Nanobody design against an alpha/beta hydrolase

The site on this alpha/beta hydrolase from Pseudomonadota mixes nonpolar helix side chains with charged and polar neighbours. A binder has to cover the greasy surface while leaving the polar groups either a partner or access to water.

Target sequence: MTTNVLIVPGYHGSGEAHWQSWLQARLPHARRVDGIDWETPALFDWAQAIILNLARSSAPTILVAHSFGCLASALAIAHRPQSVAGAILVAPADPERFGVSGTRDHSYPQADSIARFLPERRLEIRGLMVGSRNDPWMKLPHAHAWATRWGLSFHDAGAVGHINTDSGFGPWPWIEQLTEALGNRIIQQRPVTHWQHRSYRYDLINKPIGAQRLLYA

Starting nanobody (VHH): QVQLQESGGGSVQPGGSLTLSCAASGYTFGIARTGWFRQAPGKENEGVAAISISGHKKTYADSVKGRFTISRDNAKDTVYLRMNSLKPEDTAIYYCASTTDLVFDWSGFQYWGQGTQVTVSS

Co-folded model of the target and the binder:
């Protein structure tokens, strides 16, 4: 029995020199999420793509995400907790930098940030968030606060920029070892066998009866 | 709570065009898509088009592809359905609806407007 790894890049994707591409090549059960336009950081669209990718396998999955991919991964976990056994969220981007359609320009003060759409409760999975003291996309205390809210352990990686190719992160043995250790812990512990369906059931039950009948009954 | 109000319905000749508007208020956490449904006399409601809150993901029923275009203006919290090349079988009450489900499912829409009439006849 093996744990799948789903690699979730951030805004602009992750090129061949990026640590996520290196990690994907190292791990035999790793694949990259597909169905995302890497140039359009739209939270809900990315979370949908992650959920669809998770549905392709019945095996438990670890999400290994970077930057904006961390935000989309957290939302996907909240909507499909039974599909995700663990997560490693590296250098999350600050949600205040984004609106529902993409990045926010500082000249758009009226645009609402996506922060209000992110999970406000624990994700109920094993996981770690990795922060950087000088990340231009996220202040370290803010990253730590999100980790606490989501019930994730937090690792301060020091002053390592955005933890990408430009800040020197190609081959990264530490992330490989962490991913394998998390996978081993998941295999040794039984996956969550119960999933609460009330939120989905409430949404479906509260719909007008005509709508359900009309849509491919 | 989310409230949806349709406008822009009316009567047109076959081959004509109309644009429907859906003004939304009270958006809350979890709204993922807004869409249009229609119910013709004596028929069940059918999904017509849907658009994600981002505006980047659009879905159309086969019967309207190439003729109808869904769009949104987030500054106005309004979703539009531009209907071109209208046919008599497009005659229906058109409803705006929205959903919290991240995976698209026409059956998953939970908030509904009151409807607006579109009539296509010569």
């Amino acid at each position: 029995m093996t744990t799948n790894v789903l690699i979730v890049p951030g805004y602009h994707g992750s090129g061949e020199a990026h640590w996520q591409s290196w990690l994907q090549a190292r791990l035999p059960h790793a694949r990259r999420v597909d169905g995302i336009d890497w140039e359009t950081p739209a939270l809900f669209d990315w979370a949908q793509a992650i959920i669809l990718n998770l549905a392709r396998s019945s095996a438990p999955t670890i999400l290994v995400a970077h930057s904006f991919g961390c935000l989309a991964s957290a939302l996907a976990i909240a909507h499909r907790p039974q599909s995700v056994a663990g997560a490693i969220l590296v250098a999350p981007a600050d949600p205040e930098r984004f609106g529902v359609s993409g990045t926010r320009d500082h000249s758009y003060p009226q645009a609402d940030s996506i922060a209000r759409f992110l999970p406000e409760r624990r994700l109920e999975i094993r996981g770690l968030m990795v922060g950087s003291r000088n990340d231009p996309w996220m202040k370290l205390p803010h990253a730590h606060a999100w980790a606490t809210r989501w019930g994730l352990s937090f690792h301060d990686a020091g002053a390592v920029g955005h933890i990408n190719t430009d800040s020197g992160f190609g081959p990264w043995p530490w992330i490989e070892q962490l991913t394998e250790a998390l996978g081993n812990r998941i295999i040794q512990q039984r996956p969550v066998t119960h999933w609460q369906h009330r939120s989905y059931r409430y949404d479906l039950i509260n719909k007008p009866i005509g709508a359900q009948r009309l849509l491919y009954a | 709570q989310v409230q949806l109000q349709e406008s822009g319905g009316g009567s047109v000749q076959p081959g004509g065009s109309l644009t429907l508007s859906c003004a939304a208020s009270g958006y809350t956490f979890g709204i993922a898509r807004t869409g249009w449904f229609r119910q013709a006399p004596g028929k069940e409601n059918e999904g017509v088009a849907a658009i994600s809150i981002s505006g980047h993901k659009k879905t159309y029923a086969d019967s309207v592809k190439g003729r109808f275009t869904i769009s949104r203006d987030n500054a106005k919290d309004t979703v539009y359905l531009r209907m071109n090349s209208l046919k008599p079988e497009d005659t229906a009450i058109y409803y705006c609806a929205s959903t919290t489900d991240l995976v698209f499912d026409w059956s998953g829409f939970q908030y509904w407007g009151q409807g607006t009439q579109v009539t296509v006849s010569s």

Numbering runs sequentially along each chain rather than following an antibody scheme. All structures and effects on binding here are computed, not measured, and reflect how a structure prediction model judges the interface.

At the start, the binder's CDR3 sets Leu102 and Val103 against nonpolar helix residues and pairs Asp101 with target Arg80. CDR2 hydrogen-bonds to target Asp45 and Ser101, while CDR1 reaches target Gln48, Arg116 and Phe117. Each step is compared with the reference, the best design up to that point.

Step 1. The variant with Thr28→Lys and Ile53→Leu shows a predicted gain in affinity. In CDR2, Leu53 keeps isoleucine's contacts with target Phe44 and Val100 and adds Phe117, while a shift in pose brings binder Ala32 onto Phe44. In CDR1, Thr28 only grazes target Phe117, and Lys28 has no lasting partner. Better nonpolar packing is a plausible cause, though neither change is tested alone. Both are carried forward.

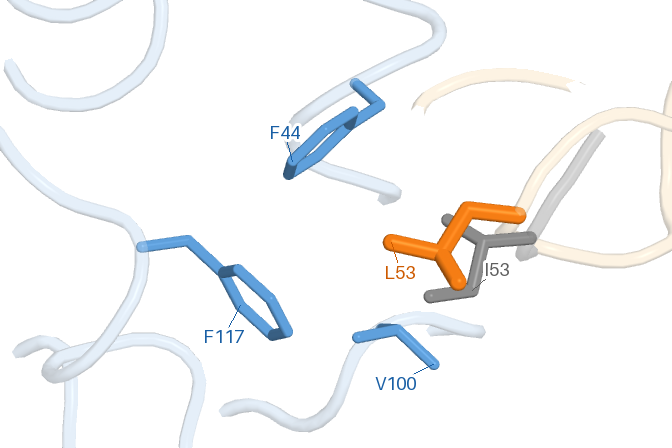
Ile53→Leu, with the old side chain in gray, the new one in orange, and target Phe44, Val100 and Phe117 in blue. Here and below, any dashes link polar atoms that lie close in one sampled model; only those that persist from model to model count as bonds in the text.

Step 2. Here Ala32→Ser with Leu102→Ser sharply lowers predicted binding. In the reference, Ala32 of CDR1 rests on target Phe44, and Leu102 sits among target Phe44, Ile51, Leu75 and His79. With two serines, the model cannot place the binder reliably. Small hydroxyl side chains probably suit this greasy patch poorly, but their effects cannot be separated. Neither is kept.

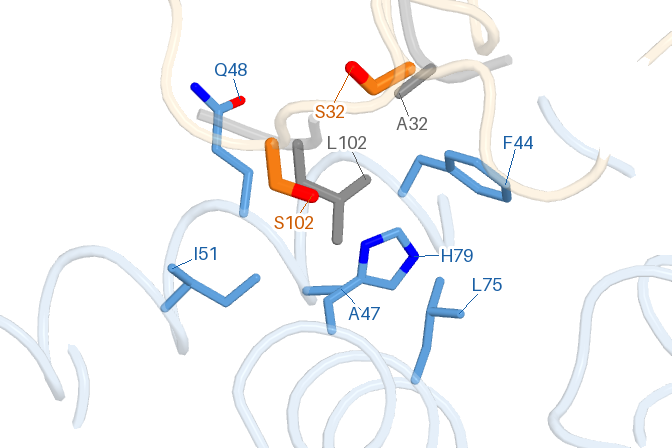
Leu102→Ser and Ala32→Ser on the earlier pose, with target Phe44, Ile51, Leu75 and His79.

Step 3. Per the model, binding after Leu53→Tyr and Lys57→Tyr moves far below the reference. Before these CDR2 changes, Leu53 touches target Phe44, Val100 and Phe117, while Lys57 lies against target Asp45 and hydrogen-bonds to Gln48. Afterwards no dependable pose emerges. The rings may crowd the loop, or the positive charge beside the aspartate may be missed. The pair is dropped.

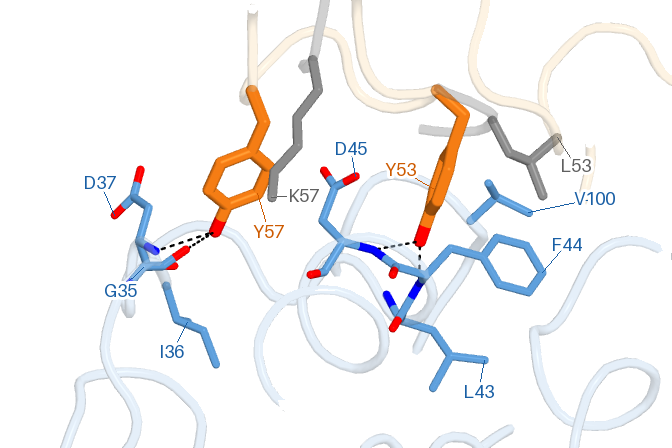
Leu53→Tyr and Lys57→Tyr near target Gly35, Phe44, Asp45 and Val100.

Step 4. Think of Ala32→Pro as a neutral change for predicted binding. Proline leans on target Phe44 as alanine does, although the pose shifts and binder Leu53 loses target Phe117. Either compact nonpolar residue seems adequate here, and the reference keeps alanine.

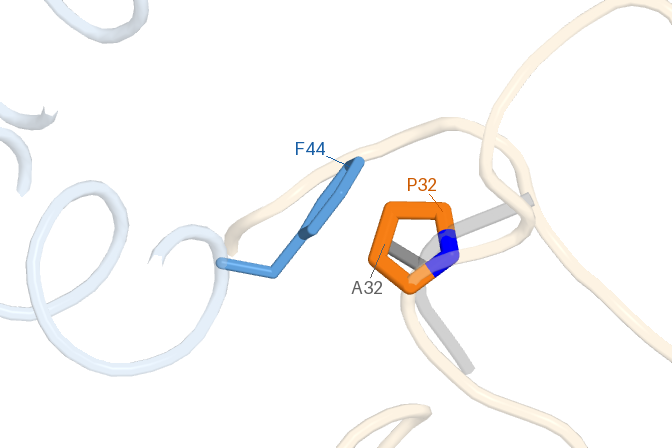
Ala32→Pro beside target Phe44.

Step 5. Variant Phe104→Asn, modelled against the target, shows essentially no change in affinity. This CDR3 phenylalanine only brushes target Gln48, and asparagine finds no regular partner. Binder Ser52 gains a hydrogen bond to target Asp45 as binder Arg33 loses one to Gln48. The ring appears to contribute little, but the reference stands.

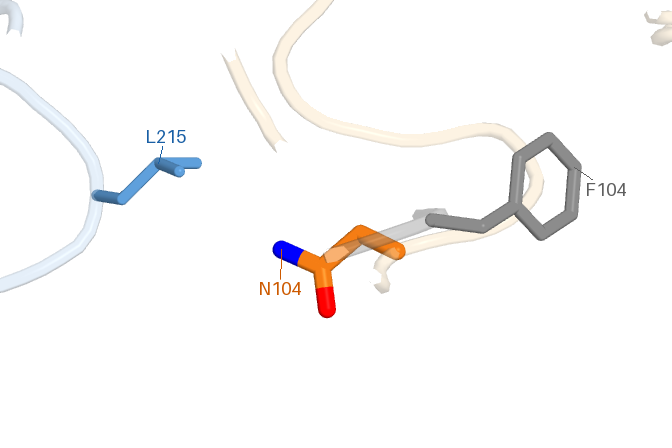
Phe104→Asn near target Leu215, with the old binder overlaid on the new pose.

Step 6. Here Leu102→Gly greatly lowers computed binding. Glycine removes the side chain that sits among target Phe44, Ile51, Leu75 and His79, and the binder's placement becomes uncertain. This single change points to Leu102 as a hydrophobic anchor, though added backbone flexibility may also matter. It suggests that losing the leucine could be enough to explain step 2. Leucine stays.

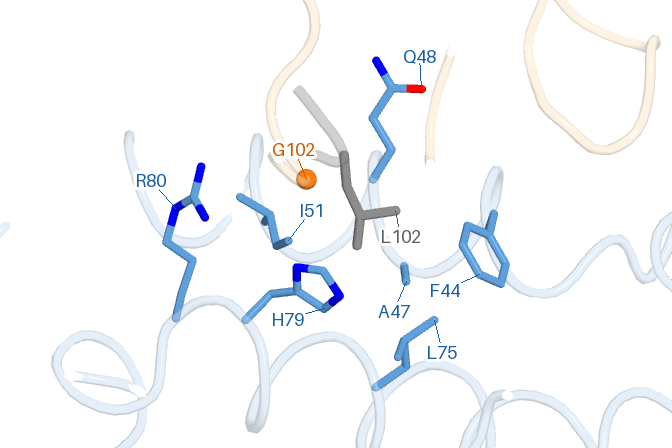
Leu102→Gly on the earlier pose, with target Phe44, Ile51, Leu75 and His79.

Step 7. After Ser52→Val, modelled binding moves downward from the reference. Ser52 in CDR2 lightly touches target Asp45, whereas valine skims Phe44, Asp45 and Gln48 without settling on any. A branched side chain with no hydroxyl is probably a poorer neighbour for the carboxylate. Serine is retained.

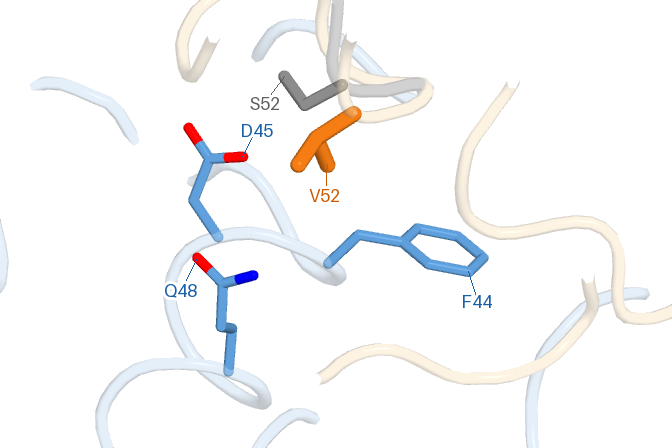
Ser52→Val with target Phe44, Asp45 and Gln48.

Step 8. Phe29→Tyr is best read as neutral for predicted binding. Phe29 in CDR1 lies against target Arg116 and Phe117, while tyrosine makes only a glancing contact with target Glu120. That packing is lost at no evident cost, so it looks dispensable. The change is not adopted.

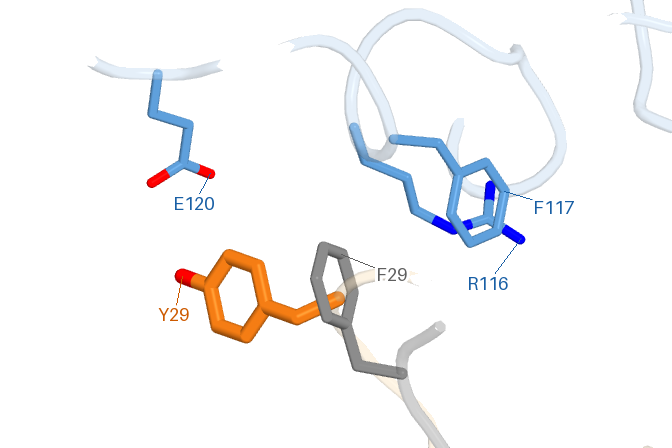
Phe29→Tyr with target Arg116, Phe117 and Glu120.

Step 9. The variant combining Phe29→Tyr and His56→Asn shows a predicted loss in affinity. This time Tyr29 keeps the contacts with target Arg116 and Phe117. His56 in CDR2 rests on target Thr40 and hydrogen-bonds to the backbone of Ser101, and asparagine trades both for a hydrogen bond to target Asp45. Since Tyr29 alone is neutral, losing the histidine is the likelier cause. Both changes are discarded.

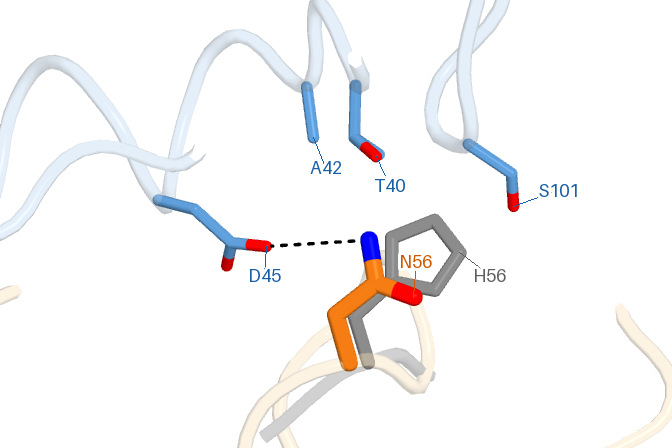
His56→Asn with target Thr40, Ala42, Asp45 and Ser101.

Step 10. Here Phe29→Ser keeps predicted binding steady. Serine gives up the ring's contacts with target Arg116 and Phe117 and forms no stable replacement, again suggesting that this reference does not depend on them. Phenylalanine remains.

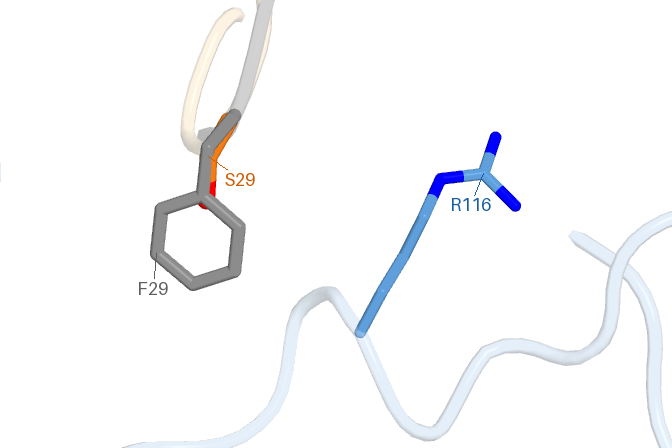
Phe29→Ser near target Arg116, with the old binder overlaid on the new pose.

Step 11. Per the model, Leu53→Phe with Lys57→Glu sends binding steeply downward. The reference has Leu53 on target Phe44, Val100 and Phe117 and Lys57 at target Asp45 and Gln48, but the variant has no trustworthy pose. Glutamate may repel Asp45, and phenylalanine may be too bulky. As in step 3, either position could be responsible, and neither change is kept.

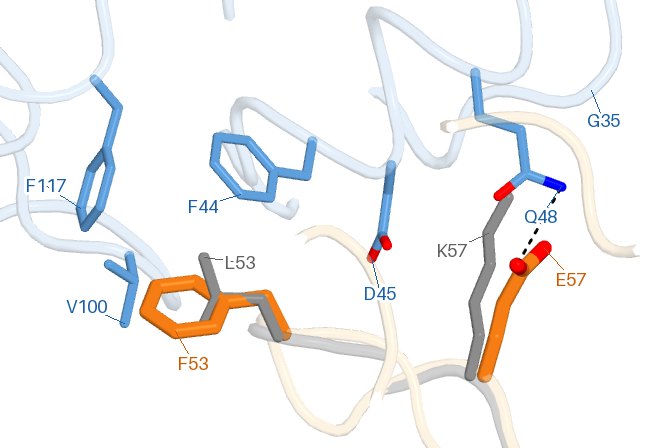
Leu53→Phe and Lys57→Glu with target Phe44, Asp45, Gln48, Val100 and Phe117.

Step 12. Think of Phe104→Pro as a predicted upgrade to binding. Where phenylalanine hardly meets target Gln48, proline fits against Gln48 and Leu52 in a shifted pose. Binder Ser52 gains a hydrogen bond to target Asp45, and binder Lys57 one to the backbone of target Gly35, while binder Arg33 loses its bond to Gln48. Removing the aromatic ring gives no gain in step 5, so proline's compact shape or its restraint on the CDR3 backbone probably matters. Pro104 joins the reference.

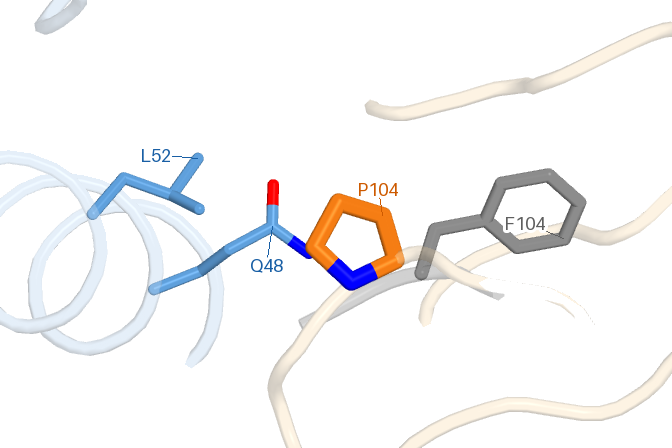
Phe104→Pro with target Gln48 and Leu52.

Step 13. Variant Phe29→Val, assessed against the target, shows a large loss in computed affinity. In the current reference Phe29 merely grazes target Arg116, yet with valine the model finds no convincing pose. The contacts do not explain this, especially as serine and tyrosine are tolerated on the earlier reference. Phe29 stays.

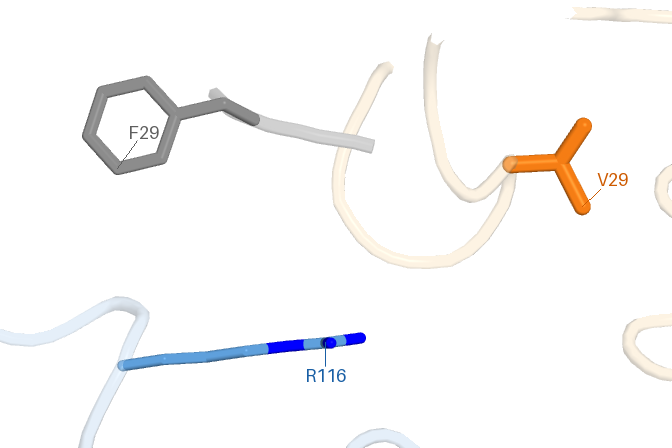
Phe29→Val on the earlier pose, beside target Arg116.

Step 14. Here Arg33→Trp raises predicted binding. By now this CDR1 arginine has only a marginal contact with target Gln48, whereas tryptophan lies against target Tyr216. The pose shifts, bringing binder Val103 onto target Gln48, Ile51 and Leu52. Binder Pro104 leaves Gln48, and both hydrogen bonds gained in step 12 disappear. The new aromatic and aliphatic packing apparently outweighs those losses, and Trp33 is carried forward.

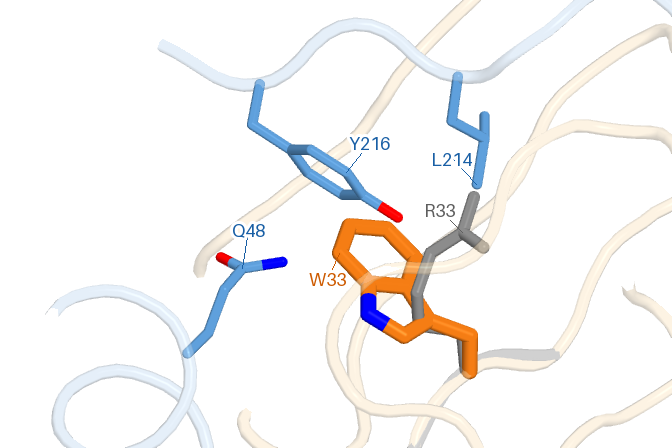
Arg33→Trp with target Gln48, Leu214 and Tyr216, the old binder overlaid on the new pose.

Step 15. In the model, binding after Ser52→Arg falls far below the reference. Serine's light touch on target Asp45 becomes a salt bridge, with packing against target Phe44 and Asp45 and a hydrogen bond to Gln48. Binder Phe29 also gains target Glu120, and the backbone of binder Thr100 bonds to target His79. However, binder Ala32 leaves Phe44, Leu53 leaves target Val100, and Ser54 loses its hydrogen bond to Asp45. The long side chain seems to win its contacts by displacing more useful ones, and it is not kept.

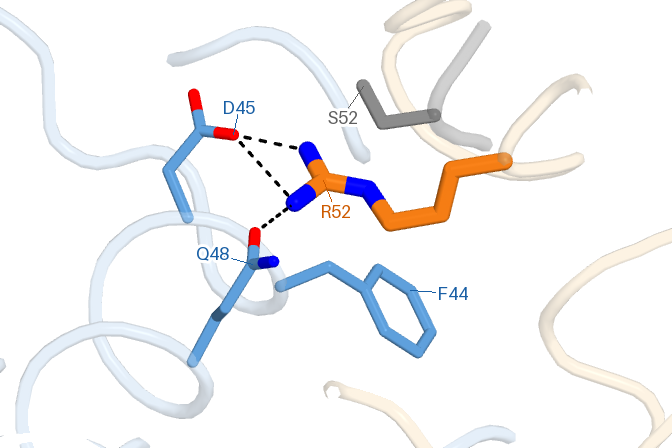
Ser52→Arg with target Phe44, Asp45 and Gln48.

Step 16. Ser107→Gly counts as neutral for modelled binding. This CDR3 serine has no persistent target contact, and glycine only skirts target Tyr202, Lys207 and Pro208. The position appears peripheral, and the reference is unchanged.

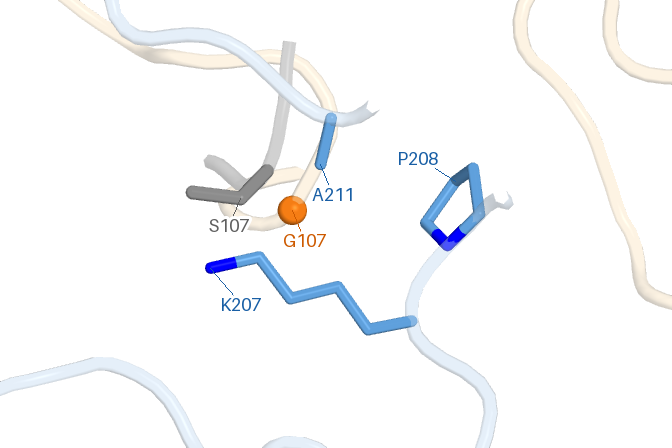
Ser107→Gly with target Lys207, Pro208 and Ala211.

Step 17. Variant His56→Lys shows a large predicted loss in affinity. Histidine's packing on target Thr40 and its bond to the Ser101 backbone give way to faint contacts with Thr40 and Asp45. Binder Trp106 also loses target Arg213. Together with step 9, this suggests that the imidazole offers a combination of shape and hydrogen bonding that neither an amide nor a flexible amine matches. Histidine is retained.

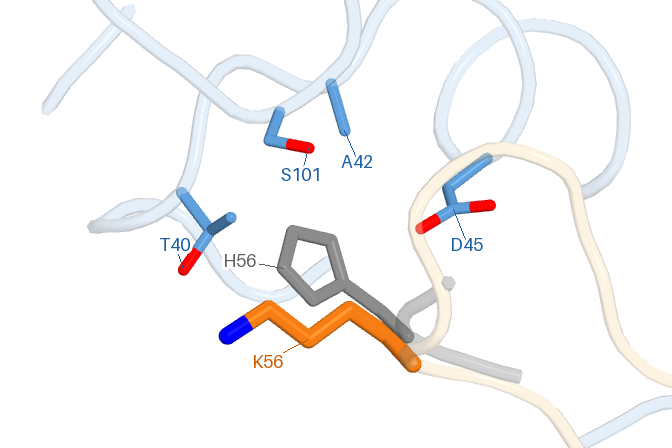
His56→Lys with target Thr40, Ala42, Asp45 and Ser101.

Step 18. Here Pro104→Asp lowers predicted binding. Proline now rests on target Leu214, while aspartate just reaches target Gln48. As the pose shifts, binder Lys57 gains a hydrogen bond to Gln48, but binder Val103 leaves that residue, and binder Asp105 and Trp106 both come away from target Arg213. A charged, more flexible residue probably holds CDR3 less well against this surface. Proline stays.

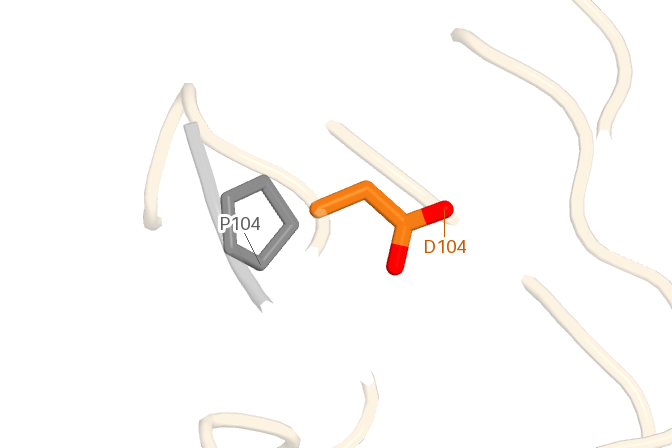
Pro104→Asp, with the old binder overlaid on the new pose.

The best design overall is the reference from step 14, carrying Thr28→Lys, Arg33→Trp, Ile53→Leu and Phe104→Pro. It is predicted to bind far better than the starting nanobody, and its interface is modelled with confidence.

Final sequence: QVQLQESGGGSVQPGGSLTLSCAASGYKFGIAWTGWFRQAPGKENEGVAAISLSGHKKTYADSVKGRFTISRDNAKDTVYLRMNSLKPEDTAIYYCASTTDLVPDWSGFQYWGQGTQVTVSS

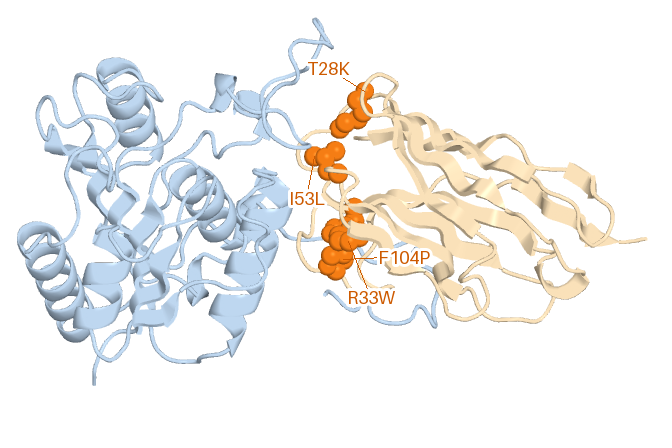
The final complex, with the target in pale blue, the binder in pale orange and the side chains that differ from the start as orange spheres.

The predictions favor a binder that covers the nonpolar surface around target Phe44. Binder Leu102 is the clearest anchor, contacting target Phe44, Ala47, Ile51, Leu75 and His79, with binder Val103 alongside. Leucine at binder position 53 and a compact nonpolar residue at 32 complete the cover. Proline at 104 and tryptophan at 33 each improve predicted binding, and they extend the interface to target Leu214 and Tyr216, respectively.

Around that core, the model prefers histidine at binder position 56 and a small polar serine at 52. The final design also keeps binder Ser54 and Lys57 at target Asp45, binder Asp101 paired with target Arg80, and binder Trp106 along target Gln212 to Leu214, though none of these is tested alone. Binder position 29 calls for caution, since its light contacts are a poor guide to what it tolerates.

The predictions argue against stripping the side chain from binder position 102, enlarging 52, replacing His56, or placing valine at 29 or aspartate at 104. They also disfavor an aromatic residue at 53 combined with the loss of Lys57. A new salt bridge or hydrogen bond has to be weighed against the packing it disturbs.